Shaping an antibody against Actinomyces thioredoxin

Our site centres on a glutamate, set in an acidic helix of thioredoxin from Actinomyces. We approach it with an antibody Fv and swap side chains, comparing each variant with the best design so far, which I call the reference. Every structure here is a model, and every binding outcome is predicted from that model rather than measured.

The target: MPHCKALRGDDFEVAVAASELPVVVDFWAAWCGPCRQIAPAVEELAQEMQAQARFYKVDVDANPDIARMHGIKTIPTFLVFRGNQVVHRFGGARPKAAMRQEILRTLR

The starting antibody: VH: QVQLKQSGPGLVAPSQSLSITCTVSGFSLTKYRVSWVRQPPGKGLEWLGVIKIFGGTYYNSALKSRLTISKDNSKSQVFLKMNSLQSEDTARYYCASSNRIDVAADYWGQGTSVTVSA VL: DVLMTQSPLSLPVSLGDQASISCRSSQSLVDEEGDNYLEWYLQKPGQSPKLLIYKASNRFSGVPNRFSGSGSGTDFTLKISRVEAEDLGVYYCFQYLKYPRTFGGGTKLEIK

The two are predicted to dock like this:
């Protein structure tokens, strides 16, 4: 099983809200070249940071209601949750180290 | 212990509005969704709608123009409002929730019996 | 909307019999992960519904092992291997893959 697991609409809010760790959600789609380009780096981060954060991904084509609810206008977009609150968001394809820094800013 | 306690009027005049409150304890409304279900006398269960953890709502297609579900997380309360009641809205109204990702409803309120009398 | 059809509407039994209740959906209840989003509930007279089975085949906590759920896609079955008096009541299937959620019409399990 990958460390960055896919979530679908009805399970999304329960999984995010129940997590005792901060949750990083990667919003993506198969047609998104930049999303696919960074996907290996996101999986590596999910594995490396598994003691600090839980990683999920949401396909916006399969879950348009989740994307709309959270104002996802462009992809890739990352949301960071603590419980039911979004505490950070960042977008665009970035190097692994840059993504790590964006996530670390919200962990402490 | 998870509990869902319901309050609201039992008798309502036609064309009036119904308001039922579901007060939850033993869990946080910031972590669980709450659904409403009704059951007319001698008939089956009818799903009315849900308020999700982050506040989004979905409604029964036939009833959505008359239904509003809302909540107050700080008071641990979920509210059902239904407008323009008719005699066919006579039913027992339940709130229900779950503390599990894979289960829709494993905790149920006691139900509120509502009669719409002419 | 997903239509849920149960059969039979009434199922008279003797205590100790096996009982079998069918539920069909107008649309597949399988998600992209292969999970079937169907639940079974029992409602005894004067009580709130109680969850028996979730995701088509998993017994909820505290549910006796004489209850088993099976099926996939659009066809589902609840079986009770040996009916006891406490099992009498109305059984409902319920789909929770799509909104609006929908119940089946119910099957009344009653003594002959």
């Amino acid at each position: 099983m990958p460390h960055c697991k896919a979530l679908r609409g009805d399970d999304f809010e329960v999984a995010v809200a129940a997590s005792e760790l901060p949750v990083v959600v990667d919003f993506w789609a198969a047609w998104c070249g930049p999303c696919r380009q960074i996907a290996p780096a996101v999986e590596e981060l999910a594995q490396e940071m598994q003691a600090q954060a839980r990683f999920y991904k949401v396909d916006v084509d399969a879950n348009p209601d989740i994307a709309r609810m959270h104002g996802i206008k462009t992809i890739p977009t990352f949301l960071v949750f603590r419980g039911n609150q979004v505490v950070h968001r960042f977008g665009g394809a970035r190097p692994k180290a840059a993504m790590r820094q964006e996530i670390l800013r919200t962990l402490r | 212990q998870v509990q869902l306690k319901q309050s609201g009027p039992g008798l309502v005049a036609p064309s009036q509005s119904l308001s039922i409150t579901c007060t939850v304890s033993g869990f946080s409304l910031t972590k669980y969704r709450v659904s409403w279900v009704r059951q007319p006398p001698g008939k089956g269960l009818e799903w009315l709608g849900v308020i999700k953890i982050f506040g989004g709502t979905y409604y029964n297609s036939a009833l959505k123009s008359r239904l509003t579900i809302s909540k107050d997380n700080s008071k641990s309360q979920v509210f059902l409002k239904m407008n323009s009641l008719q005699s066919e809205d006579t039913a027992r109204y339940y709130c229900a929730s779950s503390n599990r990702i894979d289960v829709a409803a494993d905790y149920w309120g006691q139900g509120t019996s509502v009669t719409v009398s002419a | 909307d997903v239509l849920m059809t149960q059969s039979p509407l009434s199922l008279p039994v003797s205590l100790g019999d096996q009982a079998s209740i069918s539920c069909r959906s107008s649309q597949s209840l399988v998600d992209e992960e292969g999970d079937n989003y169907l639940e079974w509930y029992l409602q005894k007279p004067g009580q709130s519904p109680k969850l028996l089975i979730y995701k088509a085949s998993n017994r909820f906590s505290g549910v006796p092992n004489r209850f088993s759920g099976s099926g996939s896609g659009t066809d589902f079955t609840l079986k009770i291997s040996r009916v006891e008096a406490e099992d009498l009541g109305v059984y409902y299937c319920f789909q929770y893959l799509k909104y609006p959620r929908t119940f089946g019409g119910g099957t009344k399990l009653e003594i002959k």

HC and LC mark the antibody's heavy and light chains, each numbered sequentially. Residues without either label belong to the target.

That glutamate is Glu13, and HC Lys52, HC Ile53 and HC Phe54 of CDR-H2 all rest against it. HC Tyr58 hydrogen-bonds to Asp65, and HC Ile101 lies against Asp11, Val14 and Ala15. The light chain meets Arg8, Asp10 and Asp11.

1. We begin with HC Lys52 to His, and the complex is likely looser than with the reference. The lysine lies against Glu13, whereas with histidine the model cannot settle on a placement for the antibody. A rigid ring may fit poorly beside this glutamate.

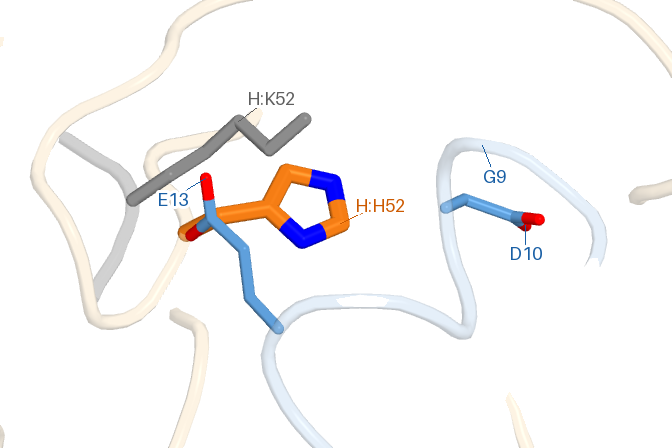
HC Lys52 to His near Asp10 and Glu13, with the old side chain gray, the new one orange and target residues blue. Throughout, dashed lines are the polar contacts of just the one model drawn; the text follows the consensus of the predictions, so the two can differ.

2. If we swap HC Ile53 to Tyr and HC Tyr58 to His, predicted binding goes down. The isoleucine nestles against Glu13, Val14 and Ala17, its backbone bonding to Glu13, while the original tyrosine bonds to Asp65. The variant has no reliable pose, and either swap could be responsible.

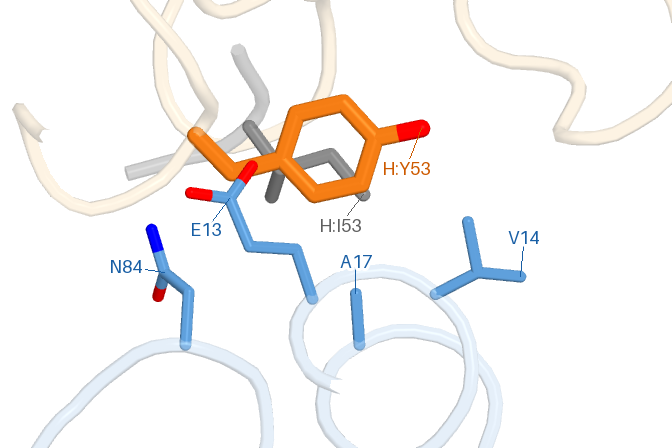
HC Ile53 to Tyr, with Glu13, Val14, Ala17 and Asn84.

3. For LC Tyr99 to Asn, in CDR-L3, the prediction in a word is neutral. The tyrosine touches and hydrogen-bonds to Asp10, while asparagine makes no lasting contact. That bond seems to contribute little, perhaps because water serves the aspartate about as well.

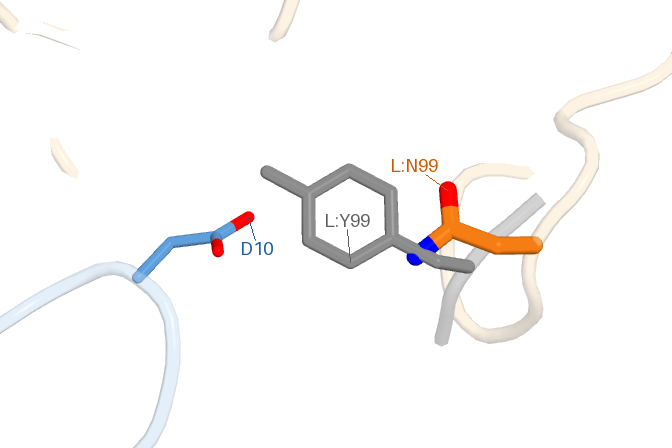
LC Tyr99 to Asn, beside Asp10.

4. With HC Ile53 to Leu and HC Phe54 to Arg, the complex is likely looser. Both original residues bond to Glu13 through their backbones, and the phenylalanine also sits against Val16, Phe81 and Asn84. No dependable pose remains. Putting a charge on that partly hydrophobic patch is a plausible cause, though leucine may contribute.

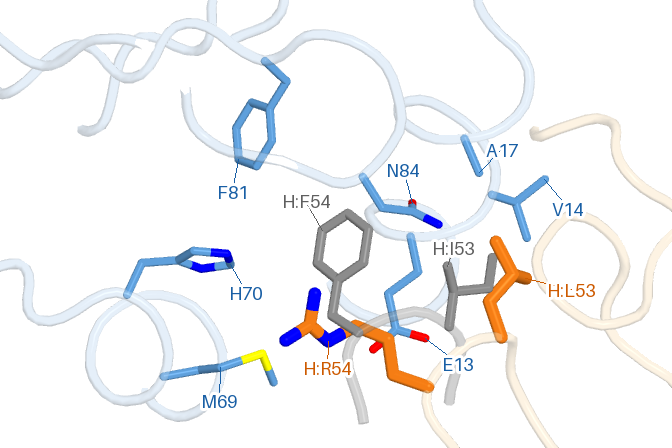
HC Ile53 to Leu and HC Phe54 to Arg, among Glu13, Val14, Ala17, Phe81 and Asn84.

5. If we make HC Phe54 to Lys alone, binding is expected to fall. The ring's fit against Val16 and Phe81 gives way to an uncertain pose. Although Glu13 is close, this spot appears to favor a hydrophobic surface over a complementary charge.

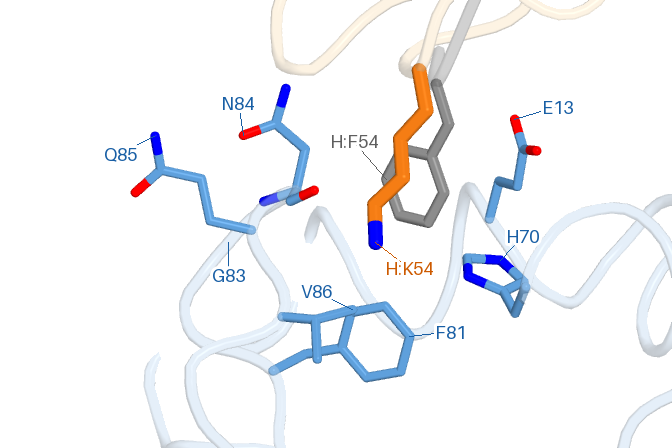
HC Phe54 to Lys, laid onto the earlier design's pose, with Glu13, His70, Phe81 and Asn84.

6. HC Lys52 to Asn comes out, in a word, better in the prediction, and becomes the reference. Asparagine still rests on Glu13, but its neighbors shift. HC Arg33 gains a salt bridge to Glu13, and HC Ile53 now touches Asn84 and bonds to it through the backbone. HC Ile53 leaves Val14, HC Ile101 leaves Asp11, and HC Phe54 loses its backbone bond to Glu13. My inference is that a small, neutral side chain admits the arginine in a way that lysine or a histidine ring does not.

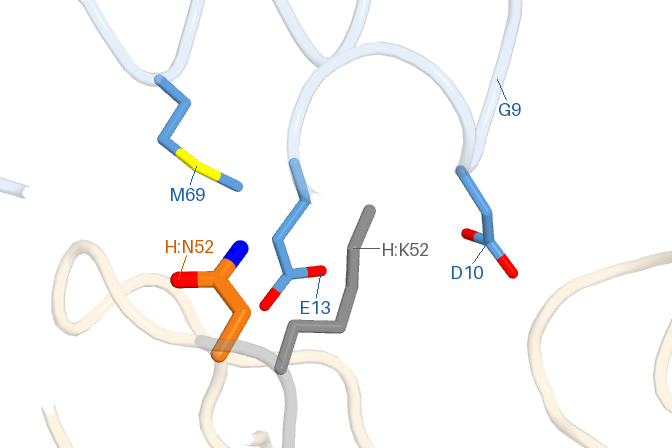
HC Lys52 to Asn, with Gly9, Asp10, Glu13 and Met69.

7. With LC Tyr99 to Arg, the complex is likely far looser. By now the tyrosine only grazes Asp10, yet arginine leaves the antibody without a convincing pose. Since asparagine was tolerated earlier, the trouble may be the added charge or length, though the contacts do not settle it.

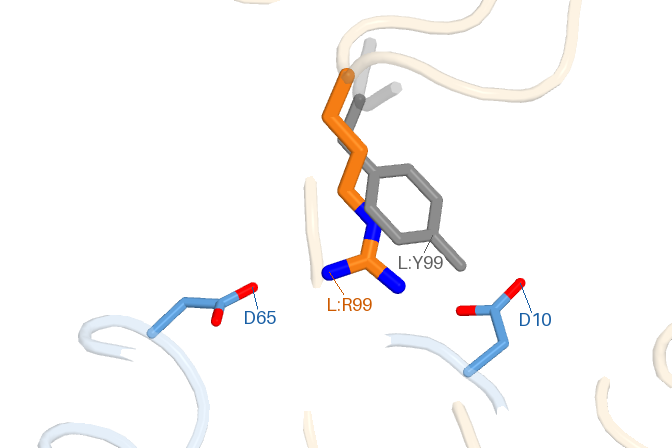
LC Tyr99 to Arg, laid onto the earlier design's pose, near Asp10 and Asp65.

8. If we swap HC Thr30 to Leu, in CDR-H1, modelled binding drops. Threonine sits against Asn84, while leucine only brushes Asn84 and Ala17. A larger, nonpolar side chain seems a poor partner for that amide.

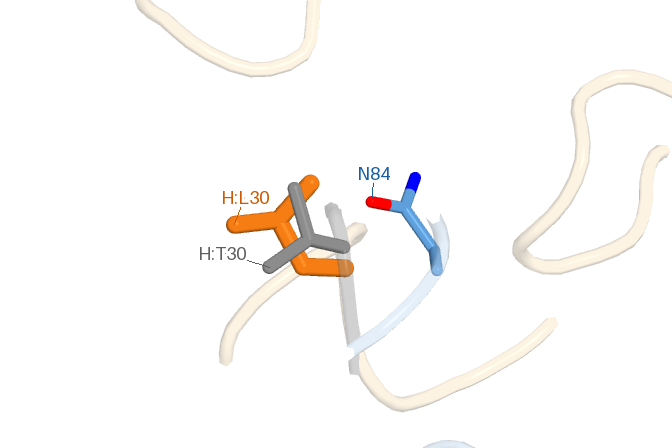
HC Thr30 to Leu, beside Asn84.

9. Next come HC Lys31 to Arg, HC Tyr58 to His and LC Tyr99 to Val, and my summary of the prediction is far worse. In the reference, HC Lys31 skims Ala17 and LC Tyr99 skims Asp10, while HC Tyr58 bonds to Asp65 and leans on Met69. The variant finds no trustworthy pose. HC Tyr58 has the most contact to lose, but we cannot single it out.

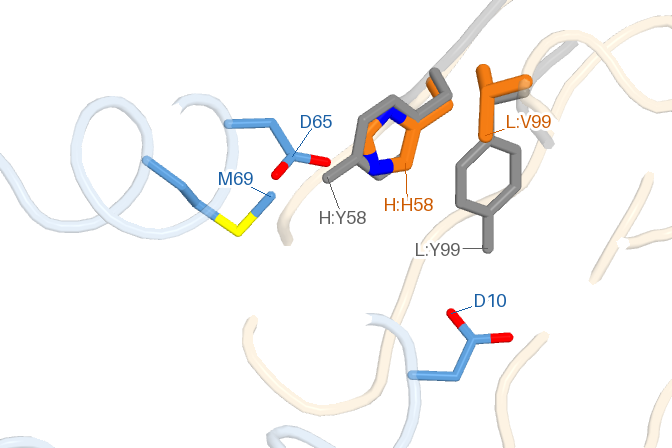
HC Tyr58 to His and LC Tyr99 to Val, laid onto the earlier design's pose, with Asp10, Asp65 and Met69.

10. With HC Ser98 to Phe and LC Glu33 to Phe, the complex is likely tighter, and we keep both. HC position 98, in CDR-H3, makes no steady contact either way. In CDR-L1, a salt bridge to Arg8 is traded for a ring lying against Ala6 and Arg8, and LC Asp31 also settles against Arg8. Arginine offers a broad surface for aromatic packing, which could explain the gain, although an indirect effect of HC Phe98 remains possible.

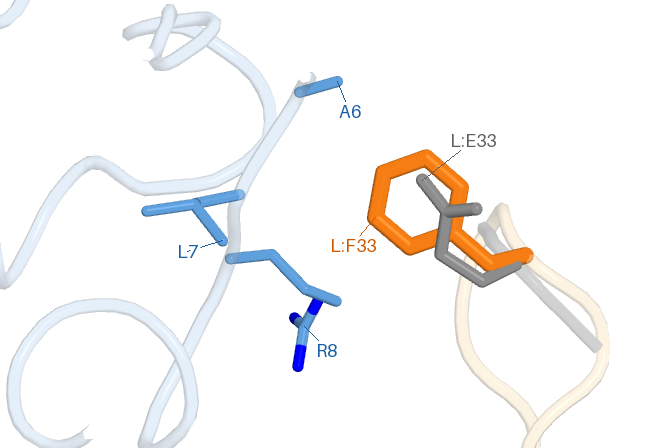
LC Glu33 to Phe, with the old binder laid onto the new pose, near Ala6, Leu7 and Arg8.

11. If we combine HC Tyr58 to His, HC Ile101 to Val and LC Glu32 to Asn, predicted binding declines. Histidine keeps Asp65 but loses Met69. Valine sits more fully on Val14 than isoleucine does. Asparagine gives up the glutamate's packing and salt bridge with Arg8, and just reaches Ala62. These losses plausibly outweigh the gain at Val14.

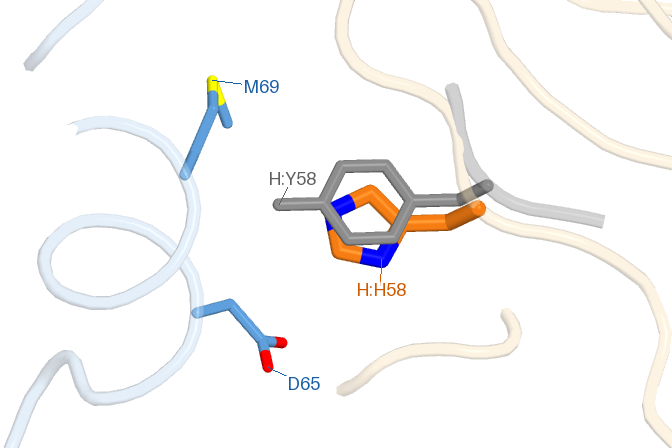
HC Tyr58 to His, with Asp65 and Met69.

12. For HC Thr30 to Asn, the predicted verdict is neutral, so threonine stays. Asparagine preserves the contact with Asn84 and adds a hydrogen bond, which may merely replace one with water. Set beside leucine, this suggests that a small polar residue is enough.

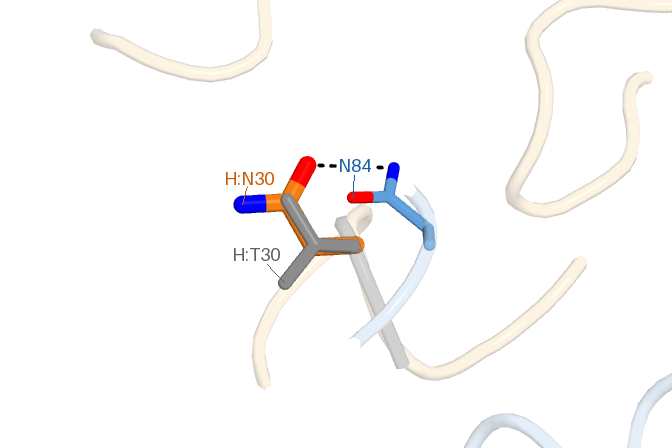
HC Thr30 to Asn, beside Asn84.

13. With HC Gly56 to Tyr and HC Tyr58 to Asp, the complex is likely tighter, and the pair enters the reference. Where glycine hardly reaches Met69, the new tyrosine covers Met69 and His70. The aspartate trades packing on Asp65 and Met69 for a salt bridge with Arg68. LC Tyr99 now touches Asp65 and Met69, with a backbone bond to Asp65. Meanwhile, HC Ile53 stops packing on Asn84 and LC Tyr37 loses its bond to Asp11. The swaps may cooperate, one keeping Met69 covered while the other takes up a charge.

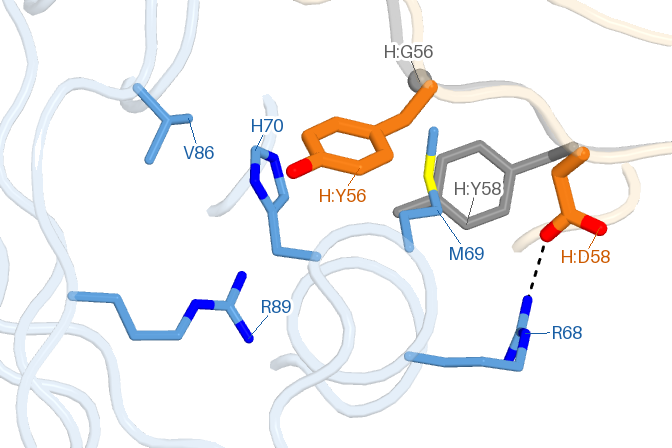
HC Gly56 to Tyr and HC Tyr58 to Asp, with the old binder laid onto the new pose, near Arg68, Met69 and His70.

14. If we swap HC Thr57 to Gln, HC Asn99 to Arg and HC Asp102 to Arg, binding is expected to rise, and we carry all three forward. HC position 57 only grazes Met69 before and after, and the CDR-H3 positions stay out of steady contact. HC Ile53 regains its packing on Asn84. Extra positive charge might suit this acidic face, but direct contacts do not explain the result.

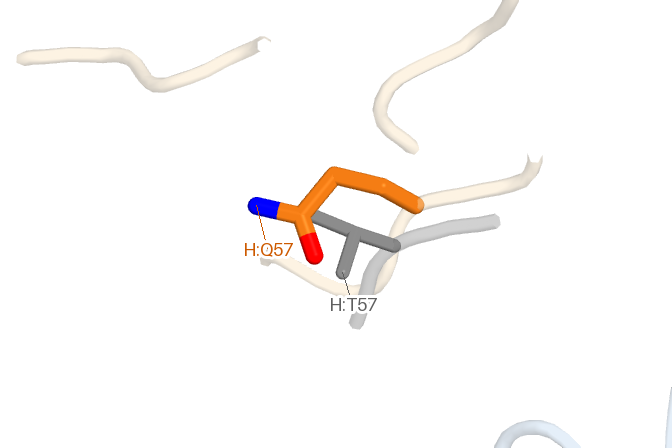
HC Thr57 to Gln, with no target residue close enough to be drawn.

15. HC Arg33 to Phe is, in brief, far worse in the prediction. Arginine forms salt bridges with Asp10 and Glu13, while phenylalanine merely rests on Asp10. HC Ile53 also loses its backbone bond to Glu13, and LC Glu32 leaves Ala62. HC Asn52 gains a bond to Glu13 and HC Arg99 reaches Val14, but these apparently cannot replace a positive charge between the carboxylates.

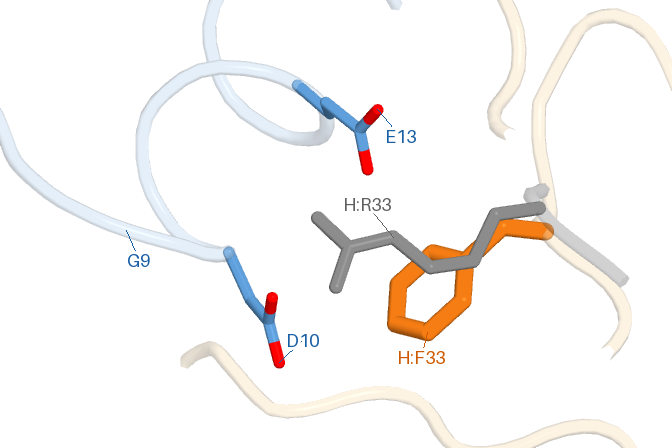
HC Arg33 to Phe, with Gly9, Asp10 and Glu13.

16. With LC Glu32 to Gln, the complex is likely tighter, and this becomes the reference. The glutamate at this stage touches Ala62 and bonds to Asn63. Glutamine keeps Ala62 and bonds to the backbone of Leu7 instead, while LC Asp31 stops packing on Arg8. An amide can donate a hydrogen bond where a carboxylate cannot, and glutamine may have reach that the asparagine tried earlier lacks.

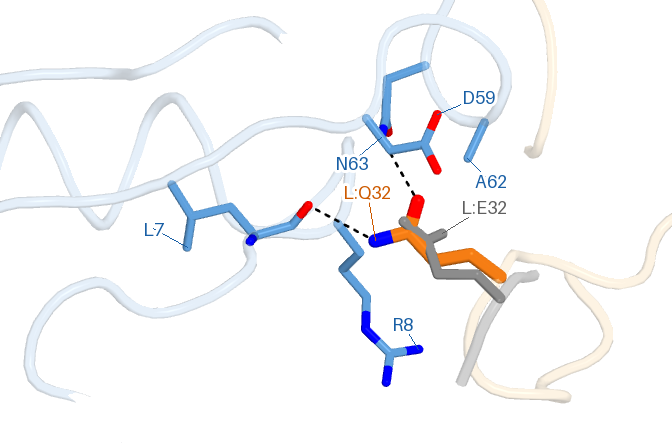
LC Glu32 to Gln, with Leu7, Arg8, Ala62 and Asn63.

17. If we swap HC Ile53 to His, predicted binding falls sharply. Isoleucine fits against Glu13 and Asn84, with backbone bonds to both, whereas histidine yields no credible pose. Its shape may hold the loop in place, which would also fit the losses in variants carrying tyrosine or leucine here.

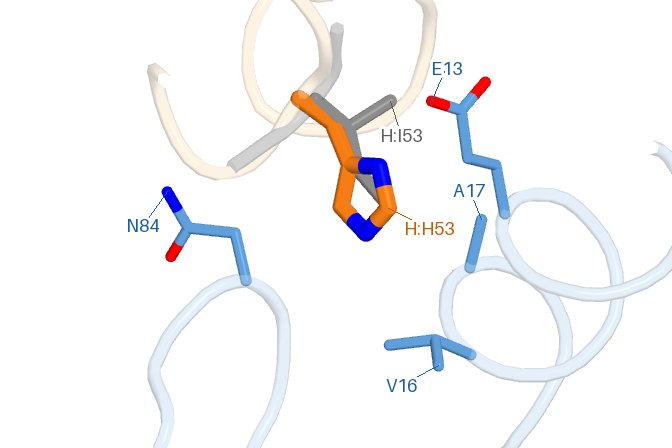
HC Ile53 to His, with Glu13, Val16, Ala17 and Asn84.

The best design overall is variant 16, predicted to bind far better than the start, with a confidently modelled interface. It carries HC Asn52, Tyr56, Gln57, Asp58, Phe98, Arg99 and Arg102, together with LC Gln32 and Phe33.

Its sequences: VH: QVQLKQSGPGLVAPSQSLSITCTVSGFSLTKYRVSWVRQPPGKGLEWLGVINIFGYQDYNSALKSRLTISKDNSKSQVFLKMNSLQSEDTARYYCASFRRIRVAADYWGQGTSVTVSA VL: DVLMTQSPLSLPVSLGDQASISCRSSQSLVDQFGDNYLEWYLQKPGQSPKLLIYKASNRFSGVPNRFSGSGSGTDFTLKISRVEAEDLGVYYCFQYLKYPRTFGGGTKLEIK

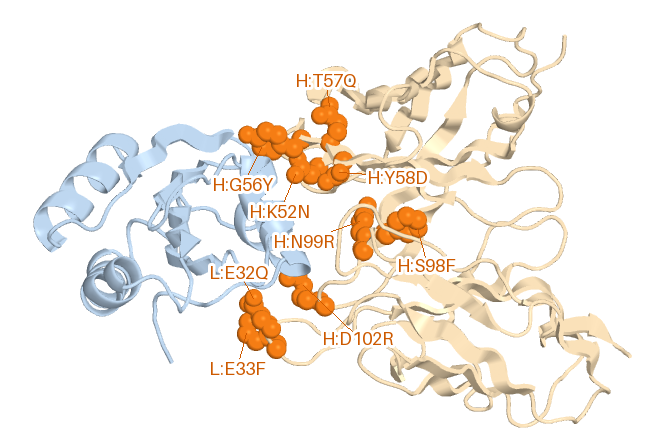
The whole final complex, with the target pale blue, the binder pale orange and side chains that differ from the start as orange spheres.

So what does this target want? Around Glu13, the predictions favor the salt bridge from HC Arg33, a small neutral amide at HC 52, and HC Ile53 bonding through its backbone to Glu13 and Asn84. They favor a hydrophobic ring at HC 54, against Phe12, Val16, His70 and Phe81, and a small polar residue at HC 30.

Further out, they favor HC Tyr56 over Met69 and His70, paired with HC Asp58 facing Arg68, despite nearby Asp65. Around Arg8, the preferred arrangement has LC Phe33 for packing, LC Asp31 and LC Asp35 for salt bridges, and LC Gln32 reaching the Leu7 backbone.

The predictions argue against removing HC Arg33, and against histidine at HC 52 or 53, leucine at HC 30, or positive charge at HC 54 or LC 99. Histidine at HC 58 appears only in poorer variants, though never alone. Acidic as this site is, the models reward positive charge only in particular places.